# Maturing a Minibinder Against a DUF5825 Family Protein

The target was a DUF5825 family protein from Nonomuraea, possibly one domain of the full protein. The binder was a 63-residue minibinder built from short helices.

Target sequence: MTLTPDKADRADHADDLVGALGERPEDTLSFVRRLRDHLAEGVVPAWSHELPASLNWEMVCHLPPPSGTGDDADRWRRRFRIGLCYYRQGPGFIQVKDLREEPVTLLLDDPSVVDVFVRCLEPTSLRLLSADEAAAAEALLNERLLLRLGDFVVTLPYRMKRWPIPAYAV

Starting binder sequence: MTDKEALEEFKKIIGLYYSHPKNNKEATRLFRELYSKATEKQRKKLMKYFENLTSEDIYKLAQ

Here is the predicted structure of the unmutated complex.
């Protein structure tokens, strides 16, 4: 089966992420996951939920920003652009590009680190991790690749399924 | 192992990986064997090659 690119027919539309957001850490991380996954599909949804004041917007500035006013929302909107923090997956490794602060390119090739990175694409309880998984999670936290709220974490980089390199824009 | 040999093996591994999810474990095993044999210079070249891949390149490799 041959797939034809469908670039001209893609429609942007506001995603209705309006529903009530639960107050638990895992509810917030699930919402972050939904933003990340929409972005991986090329969708920048509109949304206006209040997020916990403890959530550092700079950790998630690579994800679609909220609507509305406020200093953090305004700063997030000014900072946000496609490509601030993403990954590509290969056989036995993950390559991460992170531009949220100083530009960093990381190669994750340790099997336990790769497994934890992938597992935490769904919000994950740190209490369910083995000692080896916890060590991998700490390494990813130190690299700012997991977001932690309470006992839960979620993987932050979105998956880059297409890589628009200027030389290939022709 | 020459640089050319390392790159050609890497291309085959990438193609295998993206051809079908059932091949992920085998592609991963082959990558680890390749990477363990590769010099640090060769590893950098392989990762630079991967960084520059497009979706079209991956599609062609997976045929």
């Amino acid at each position: 089966m041959t797939l034809t690119p469908d670039k001209a027919d893609r429609a942007d539309h506001a995603d209705d992420l309006v529903g009530a957001l639960g107050e638990r850490p895992e509810d917030t991380l699930s919402f972050v996951r939904r933003l990340r996954d929409h972005l991986a599909e090329g969708v920048v949804p509109a949304w206006s939920h209040e997020l916990p004041a403890s959530l550092n917007w700079e950790m998630v500035c690579h994800l679609p920003p909220p609507s509305g006013t406020g200093d953090d929302a305004d700063r997030w909107r000014r900072r946000f652009r496609i490509g601030l923090c993403y990954y590509r997956q290969g056989p036995g490794f993950i390559q991460v590009k992170d531009l949220r602060e100083e530009p960093v390119t990381l190669l994750l090739d340790d099997p336990s680190v790769v497994d934890v990175f992938v597992r935490c694409l769904e919000p994950t309880s740190l209490r369910l991790l083995s000692a080896d998984e916890a060590a991998a999670a700490e390494a990813l936290l130190n690299e700012r690749l997991l977001l932690r709220l309470g006992d839960f974490v979620v993987t932050l980089p979105y998956r880059m399924k297409r890589w628009p390199i200027p030389a290939y824009a022709v | 192992m020459t640089d050319k040999e390392a790159l050609e093996e890497f291309k085959k591994i990438i193609g295998l990986y993206y051809s079908h999810p059932k091949n992920n474990k085998e592609a991963t095993r082959l990558f680890r064997e390749l990477y363990s044999k590769a010099t640090e210079k060769q590893r950098k070249k392989l990762m630079k090659y991967f960084e520059n891949l497009t979706s079209e390149d991956i599609y062609k490799l997976a045929q």

Every structure and every verdict below was computed, not measured in an assay, so whether any of these designs truly binds is unknown.

The starting design was modelled against a strand of the target running from R88 to K97, with neighboring loops at its edges. On helix 1, binder residues F10, I13 and Y17 covered the target's F93, P91 and G90, while the side chain of Y18 hydrogen-bonded to the backbone of target Q89. On helix 2, T28 and F31 met target residues G92, P91 and F93, and R32 rested on P111. On helix 3, M47 and F50 filled the area around the target's F93, and E51 formed a salt bridge with target K97. On helix 4, S55 reached the backbone of target K161.

Each candidate below was made from the current lead, which at first was this starting design.

1. The first candidate carried F50M, in the middle of helix 3. F50M was predicted to be unfavorable for binding. F50 had packed against target residues R88, G90, F93 and Q95. M50 kept F93 and Q95, added W163, and made a backbone hydrogen bond to R88, but its side chain no longer covered R88 or G90. Binder M47 also lost its contact with F93. A likely reason is that methionine lacks the flat aromatic face of phenylalanine. The current lead stayed the starting design.

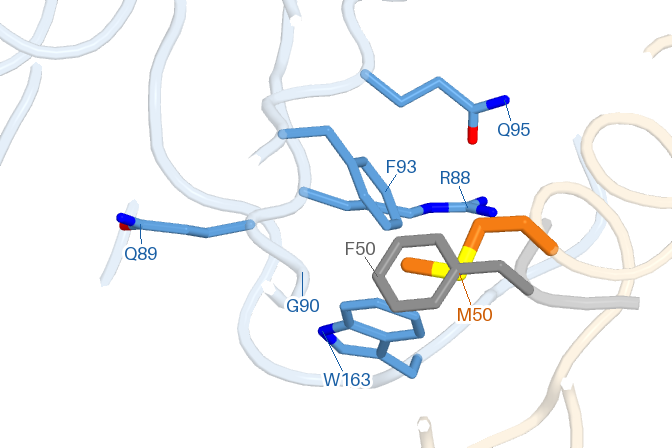
F50M on the binder, with the old side chain in gray, the new one in orange, and target residues including R88, F93, Q95 and W163 in blue. Throughout, dashed lines are the polar contacts of just the one model drawn; the discussion ignores those that don't recur across predictions.

2. The next candidate carried Y17H, on helix 1. For this binder, Y17H was predicted to be binding-neutral. Y17 had lain against the target's G90 and P91, and H17 lay against the same pair. Histidine is smaller but still aromatic, which may be enough for this flat patch. The current lead was unchanged.

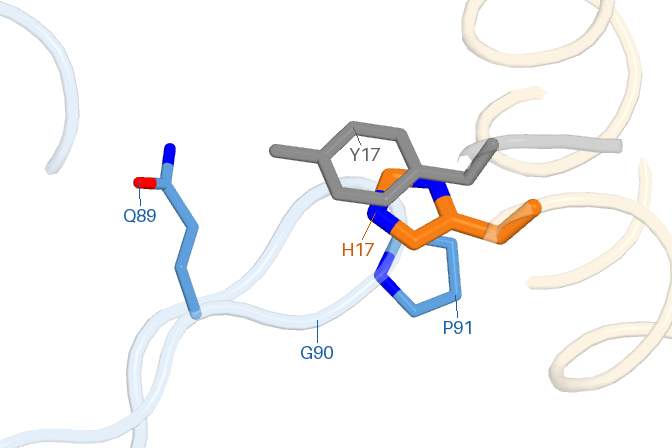
Y17H beside target residues Q89, G90 and P91.

3. The next candidate carried T28W+F50L, on helices 2 and 3. The variant was predicted to bind the target far less avidly than the current lead. T28 had packed on target G92 and hydrogen-bonded to its backbone, while F50 had covered R88, G90, F93 and Q95. The model could not place the variant reliably, so its new contacts cannot be read. Leucine's loss of the aromatic ring may have contributed, but the two mutations were not separated. The current lead stayed in place.

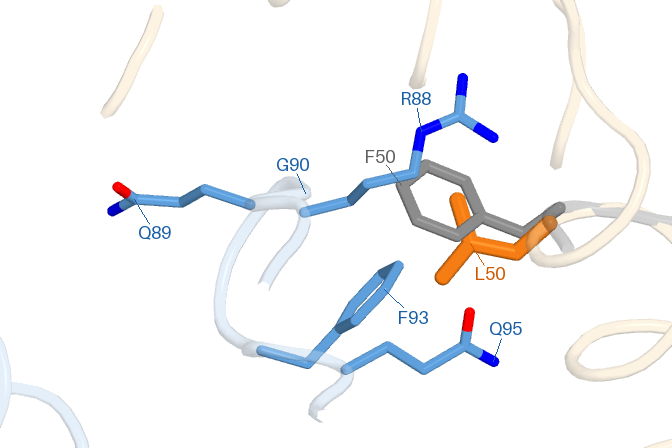
F50L laid onto the earlier design's pose, near target residues R88, G90, F93 and Q95.

4. The next candidate carried Y49F+E51P+S55G, on helices 3 and 4. With these mutations, the binder was predicted to bind the target much less avidly. Y49 had made no steady contact, but E51 had held a salt bridge with target K97 and a backbone hydrogen bond to R88, and S55 had reached the backbone of K161. No trustworthy placement emerged for the variant. Losing the negative charge opposite K97 is a plausible contributor, though the blame cannot be divided. The current lead was again kept.

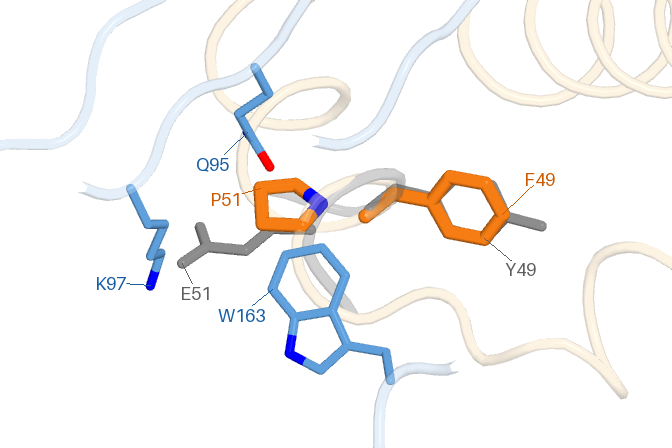
Y49F and E51P laid onto the earlier design's pose, near target residues Q95, K97 and W163.

5. The next candidate carried Y35W+S55E+E56K, on helices 2 and 4. Y35W+S55E+E56K was predicted to be favorable for binding. Y35 had only grazed target residues L107 and D109; W35 packed on both and hydrogen-bonded to D109. E55 gave up the bond S55 had made to the backbone of K161 and lightly touched W163 and P164 instead. K56, like E56, had no steady contact. Tryptophan's larger surface may have helped, but the gain belongs to the group. This candidate became the current lead.

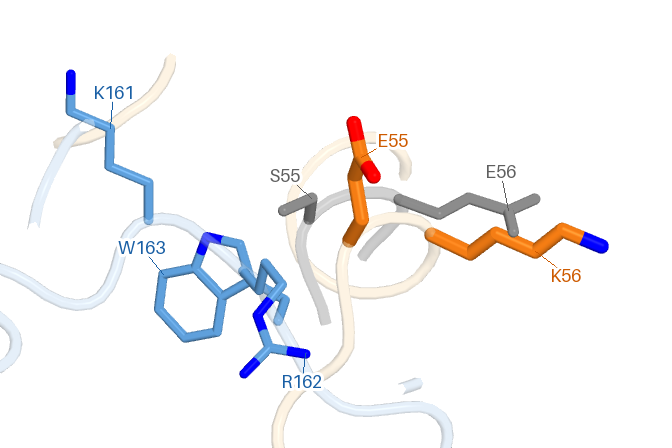
S55E and E56K near target residues K161, R162 and W163.

6. The next candidate carried I14W+F50Y+L53F, on helix 1, helix 3 and the loop after it. For this binder, the combination was predicted to hinder binding strongly. W14 kept target P91 and F93 and added G90 and W163. Y50 kept F93, Q95 and W163 but lost R88, while F53 stayed on W163, as L53 had. Elsewhere, F10 let go of F93 and E51 exchanged its salt bridge with K97 for a hydrogen bond to Q95. The added bulk may have crowded its neighbors, but which mutation did the harm is unresolved. The current lead did not change.

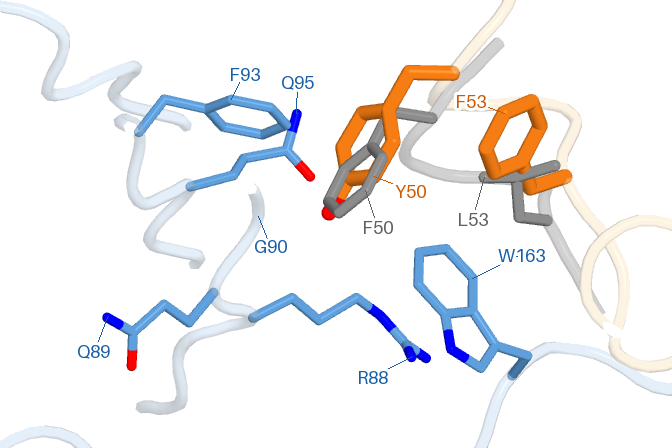
F50Y and L53F near target residues R88, F93, Q95 and W163.

7. The next candidate carried W35Y+L53F+I58M, on helix 2, the loop and helix 4. The variant was predicted to bind the target less avidly than the current lead. Y35 kept its packing and hydrogen bond with target D109 but lost L107. F53 and M58 both remained on W163, as L53 and I58 had been, and binder T54 lost P164. The smaller ring at 35 may have cost some contact, though the other two mutations could share the blame. The current lead remained.

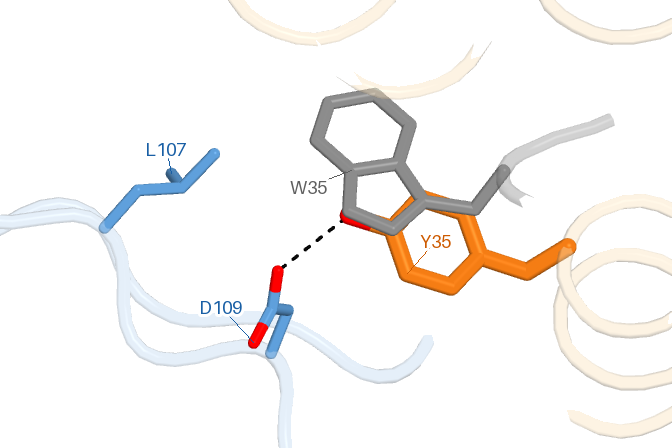
W35Y near target residues L107 and D109.

8. The next candidate carried Y17D+R32I, on helices 1 and 2. With Y17D+R32I, the binder was predicted to bind the target much less avidly. Y17 had packed on target G90 and P91, and R32 on P111. The variant's placement was too uncertain to show what replaced them. A small, charged aspartate is probably a poor substitute for an aromatic ring against proline, but the effect of R32I was not isolated. The current lead was retained.

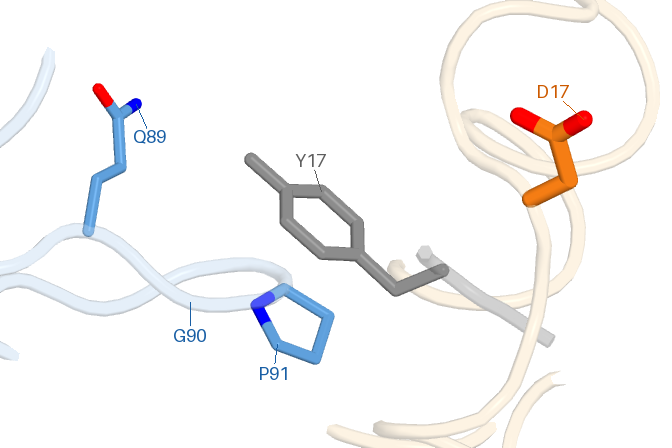
Y17D laid onto the earlier design's pose, near target residues Q89, G90 and P91.

9. The next candidate carried T54N, in the loop leading into helix 4. T54N was predicted to be neutral for binding. T54 had packed on target P164 and P166, whereas N54 only skimmed W163 and P164. Since this contact weakened without a change in ranking, it probably contributed little. The current lead stayed as it was.

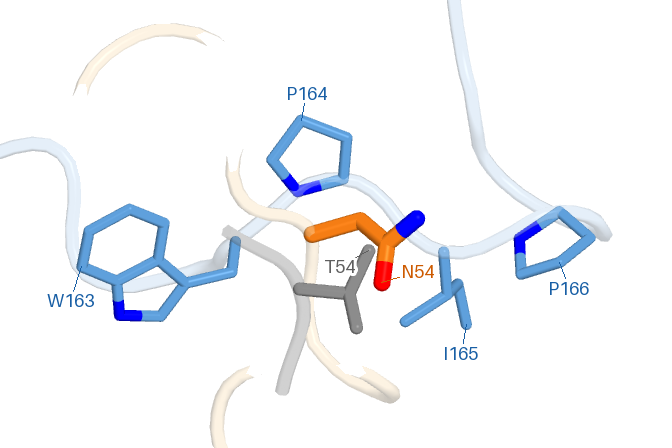
T54N near target residues W163, P164, I165 and P166.

10. The next candidate carried Y18V+D57L, on helices 1 and 4. For this binder, Y18V+D57L was predicted to hinder binding severely. Y18 had hydrogen-bonded to the backbone of target Q89 and packed on W163; V18 kept only W163. L57 gained contacts with R162 and W163 where D57 had none. The whole pose shifted, and E51 lost its salt bridge with K97. Valine's side chain has no polar group to replace tyrosine's hydrogen bond, which may matter here, although the mutations came as a pair. The current lead was kept.

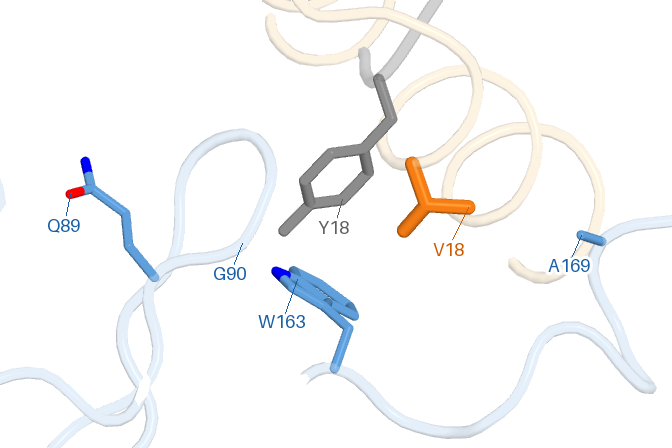
Y18V near target residues Q89, G90, W163 and A169.

11. The next candidate carried F50Y alone, on helix 3. The variant was predicted to bind the target more avidly than the current lead. Y50 packed on the same target residues as F50: R88, F93, Q95 and W163. Nearby, binder Y17 gained Q89 and T54 lost P164. These contacts do not clearly explain the gain, but tyrosine does keep the aromatic ring. This candidate became the current lead.

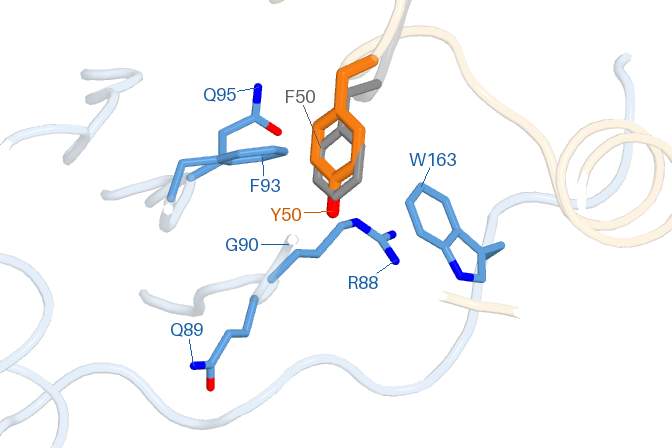
F50Y near target residues R88, F93, Q95 and W163.

12. The next candidate carried R32T+M47Y+E55V, on helices 2, 3 and 4. With these mutations, the binder was predicted to bind the target less avidly. R32 had packed on target G92 and P111 and hydrogen-bonded to the backbone of G92; T32 made no steady contact. Y47 gave up F93 for packing and a hydrogen bond at D109, keeping L107. V55 held W163 and the backbone pairing with P164, and added I165. The shorter threonine may explain the loss at 32, but not necessarily the whole result. The current lead held.

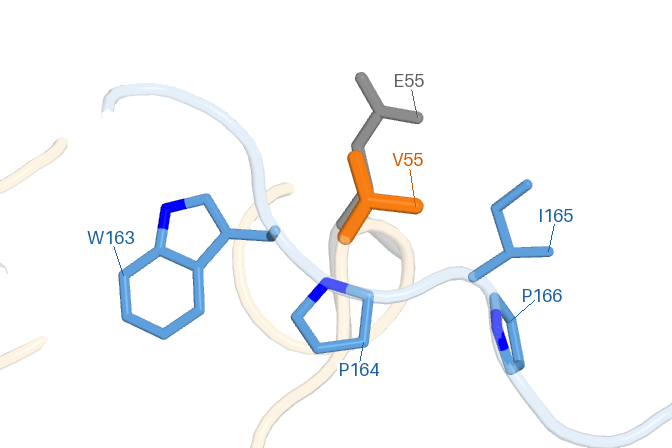
E55V near target residues W163, P164, I165 and P166.

13. The next candidate carried R32M+E51D, on helices 2 and 3. R32M+E51D was predicted to be favorable for binding. M32 merely brushed target P111, losing R32's contacts with G92. D51 kept the salt bridge with K97 and added a hydrogen bond to Q95, while binder T28 gained P91. Aspartate preserves the negative charge facing K97, which may have helped, but the pair was not split. This candidate became the current lead.

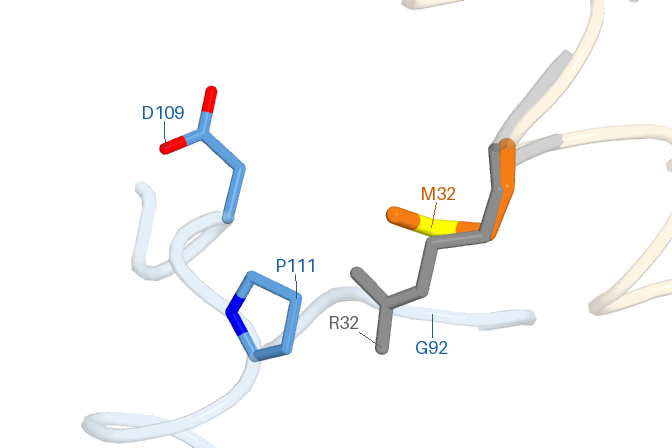
R32M near target residues G92, D109 and P111.

14. The next candidate carried Y50M, on helix 3. For this binder, Y50M was predicted to hinder binding strongly. Y50 had packed on target R88, F93, Q95 and W163; M50 kept only F93 and W163. Binder M47 lost F93, and E55 lost its backbone pairing with P164. The missing aromatic ring is again the likely reason. The current lead was unchanged.

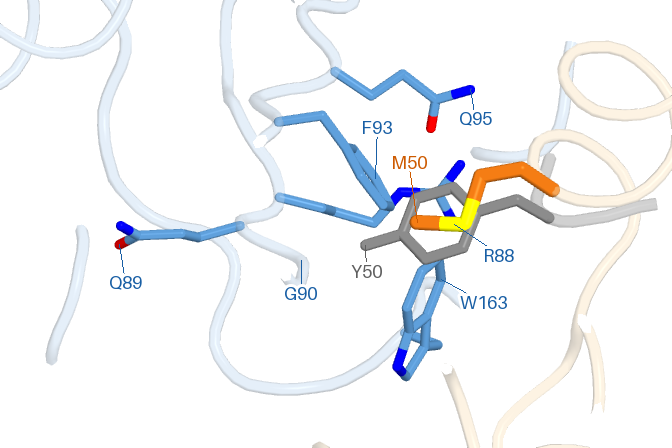
Y50M near target residues R88, F93, Q95 and W163.

15. The next candidate carried T28R+F31L+I58A, on helices 2 and 4. The variant was predicted to bind the target far less avidly than the current lead. T28 had packed on target P91, F31 on P91, G92 and F93, and I58 on W163. The variant could not be positioned with confidence. Leucine and alanine are smaller than the residues they replaced, so lost contact is plausible, but no single mutation can be blamed. The current lead stayed in place.

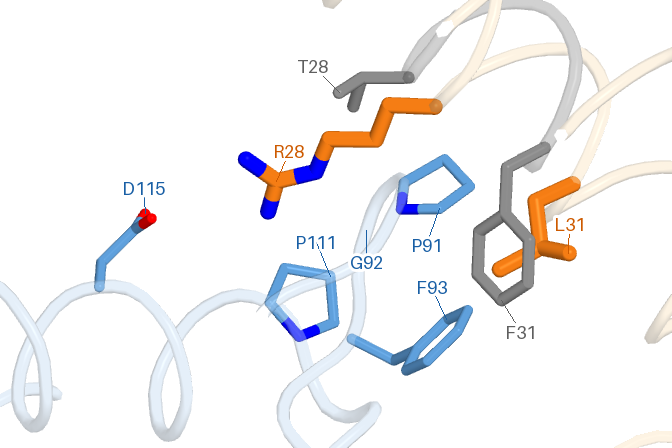
T28R and F31L near target residues P91, G92, F93, P111 and D115.

16. The next candidate carried D51S, on helix 3. With D51S, the binder was predicted to bind the target less avidly. S51 kept the hydrogen bond to target Q95 but lost the salt bridge with K97, and binder K56 gained P166. Serine carries no charge to balance the lysine, which probably accounts for the drop. The current lead remained.

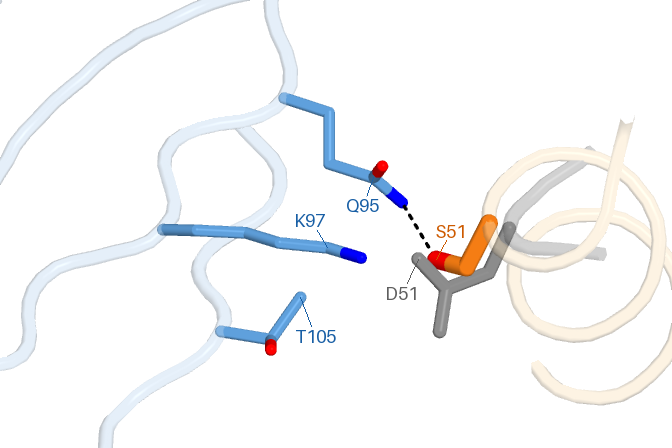
D51S near target residues Q95, K97 and T105.

17. The next candidate carried A27Y+I58T, on helices 2 and 4. A27Y+I58T was predicted to be unfavorable for binding. Y27 touched target P91 as lightly as A27 had, and T58 still packed on W163. Binder W35 moved its packing from D109 to L107. These contacts offer no clear explanation, though threonine is more polar than isoleucine and may suit W163 less well. The current lead was kept.

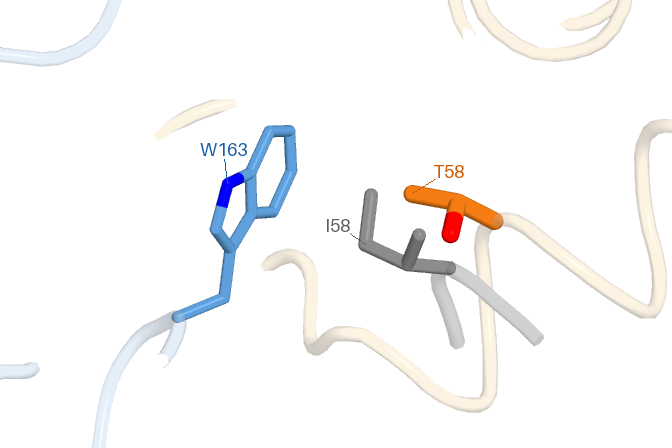
I58T beside target residue W163.

18. The last candidate carried D51Y, on helix 3. For this binder, D51Y was predicted to hinder binding. D51 had paired a hydrogen bond to target Q95 with a salt bridge to K97. Y51 packed on Q95 and T105 and hydrogen-bonded to K97, but the salt bridge was gone. Tyrosine's extra surface apparently did not make up for the lost charge. The current lead stood.

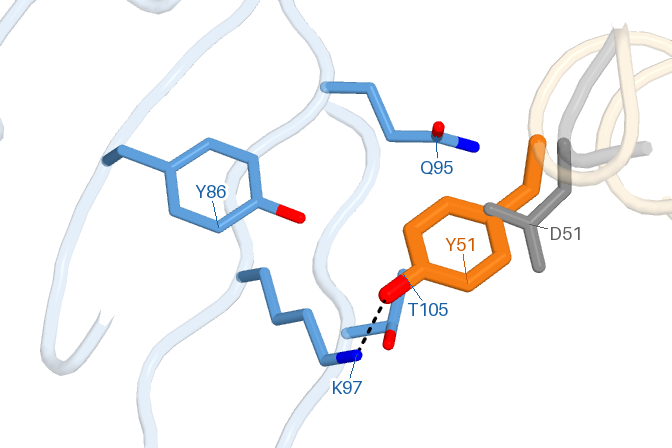
D51Y near target residues Y86, Q95, K97 and T105.

The overall best was therefore the R32M+E51D candidate, which also carried Y35W, S55E, E56K and F50Y. It was predicted to bind far better than the starting design.

Final binder sequence: MTDKEALEEFKKIIGLYYSHPKNNKEATRLFMELWSKATEKQRKKLMKYYDNLTEKDIYKLAQ

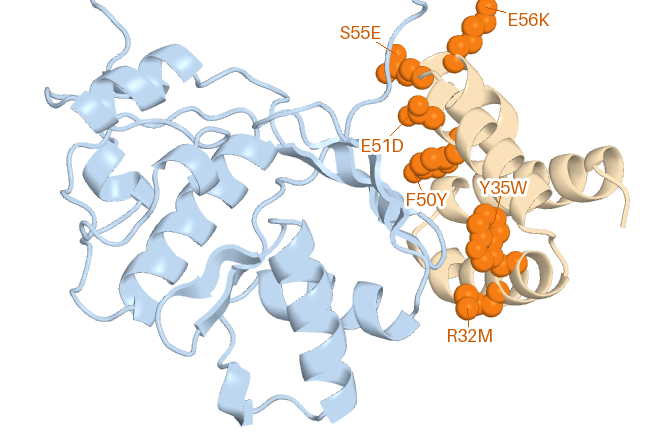
The whole final complex, with the target in pale blue, the binder in pale orange, and the side chains that differ from the start as orange spheres.

**What this target wants from a binder**

The predictions favor an aromatic residue at binder position 50, over the target's R88, F93, Q95 and W163. Tyrosine ranked above phenylalanine when tested alone, and methionine lost both times. Position 51 favors a negative charge facing K97: serine and tyrosine each fell short of aspartate. Whether aspartate surpasses glutamate is less certain, because E51D arrived with R32M.

Position 17, over G90 and P91, tolerated histidine as well as tyrosine; aspartate appeared only in a failing pair. Y18, F31 and I58 are best left alone, since every candidate that changed them ranked lower, though always alongside other mutations. Tryptophan at 35, near L107 and D109, looks promising on the same shared evidence. Position 54 seems forgiving, at least toward asparagine.

The things to avoid, then, are losing the ring at 50 or the acid at 51. Adding bulk or contacts is no guarantee of a gain, and mutations that succeed or fail together deserve separate tests.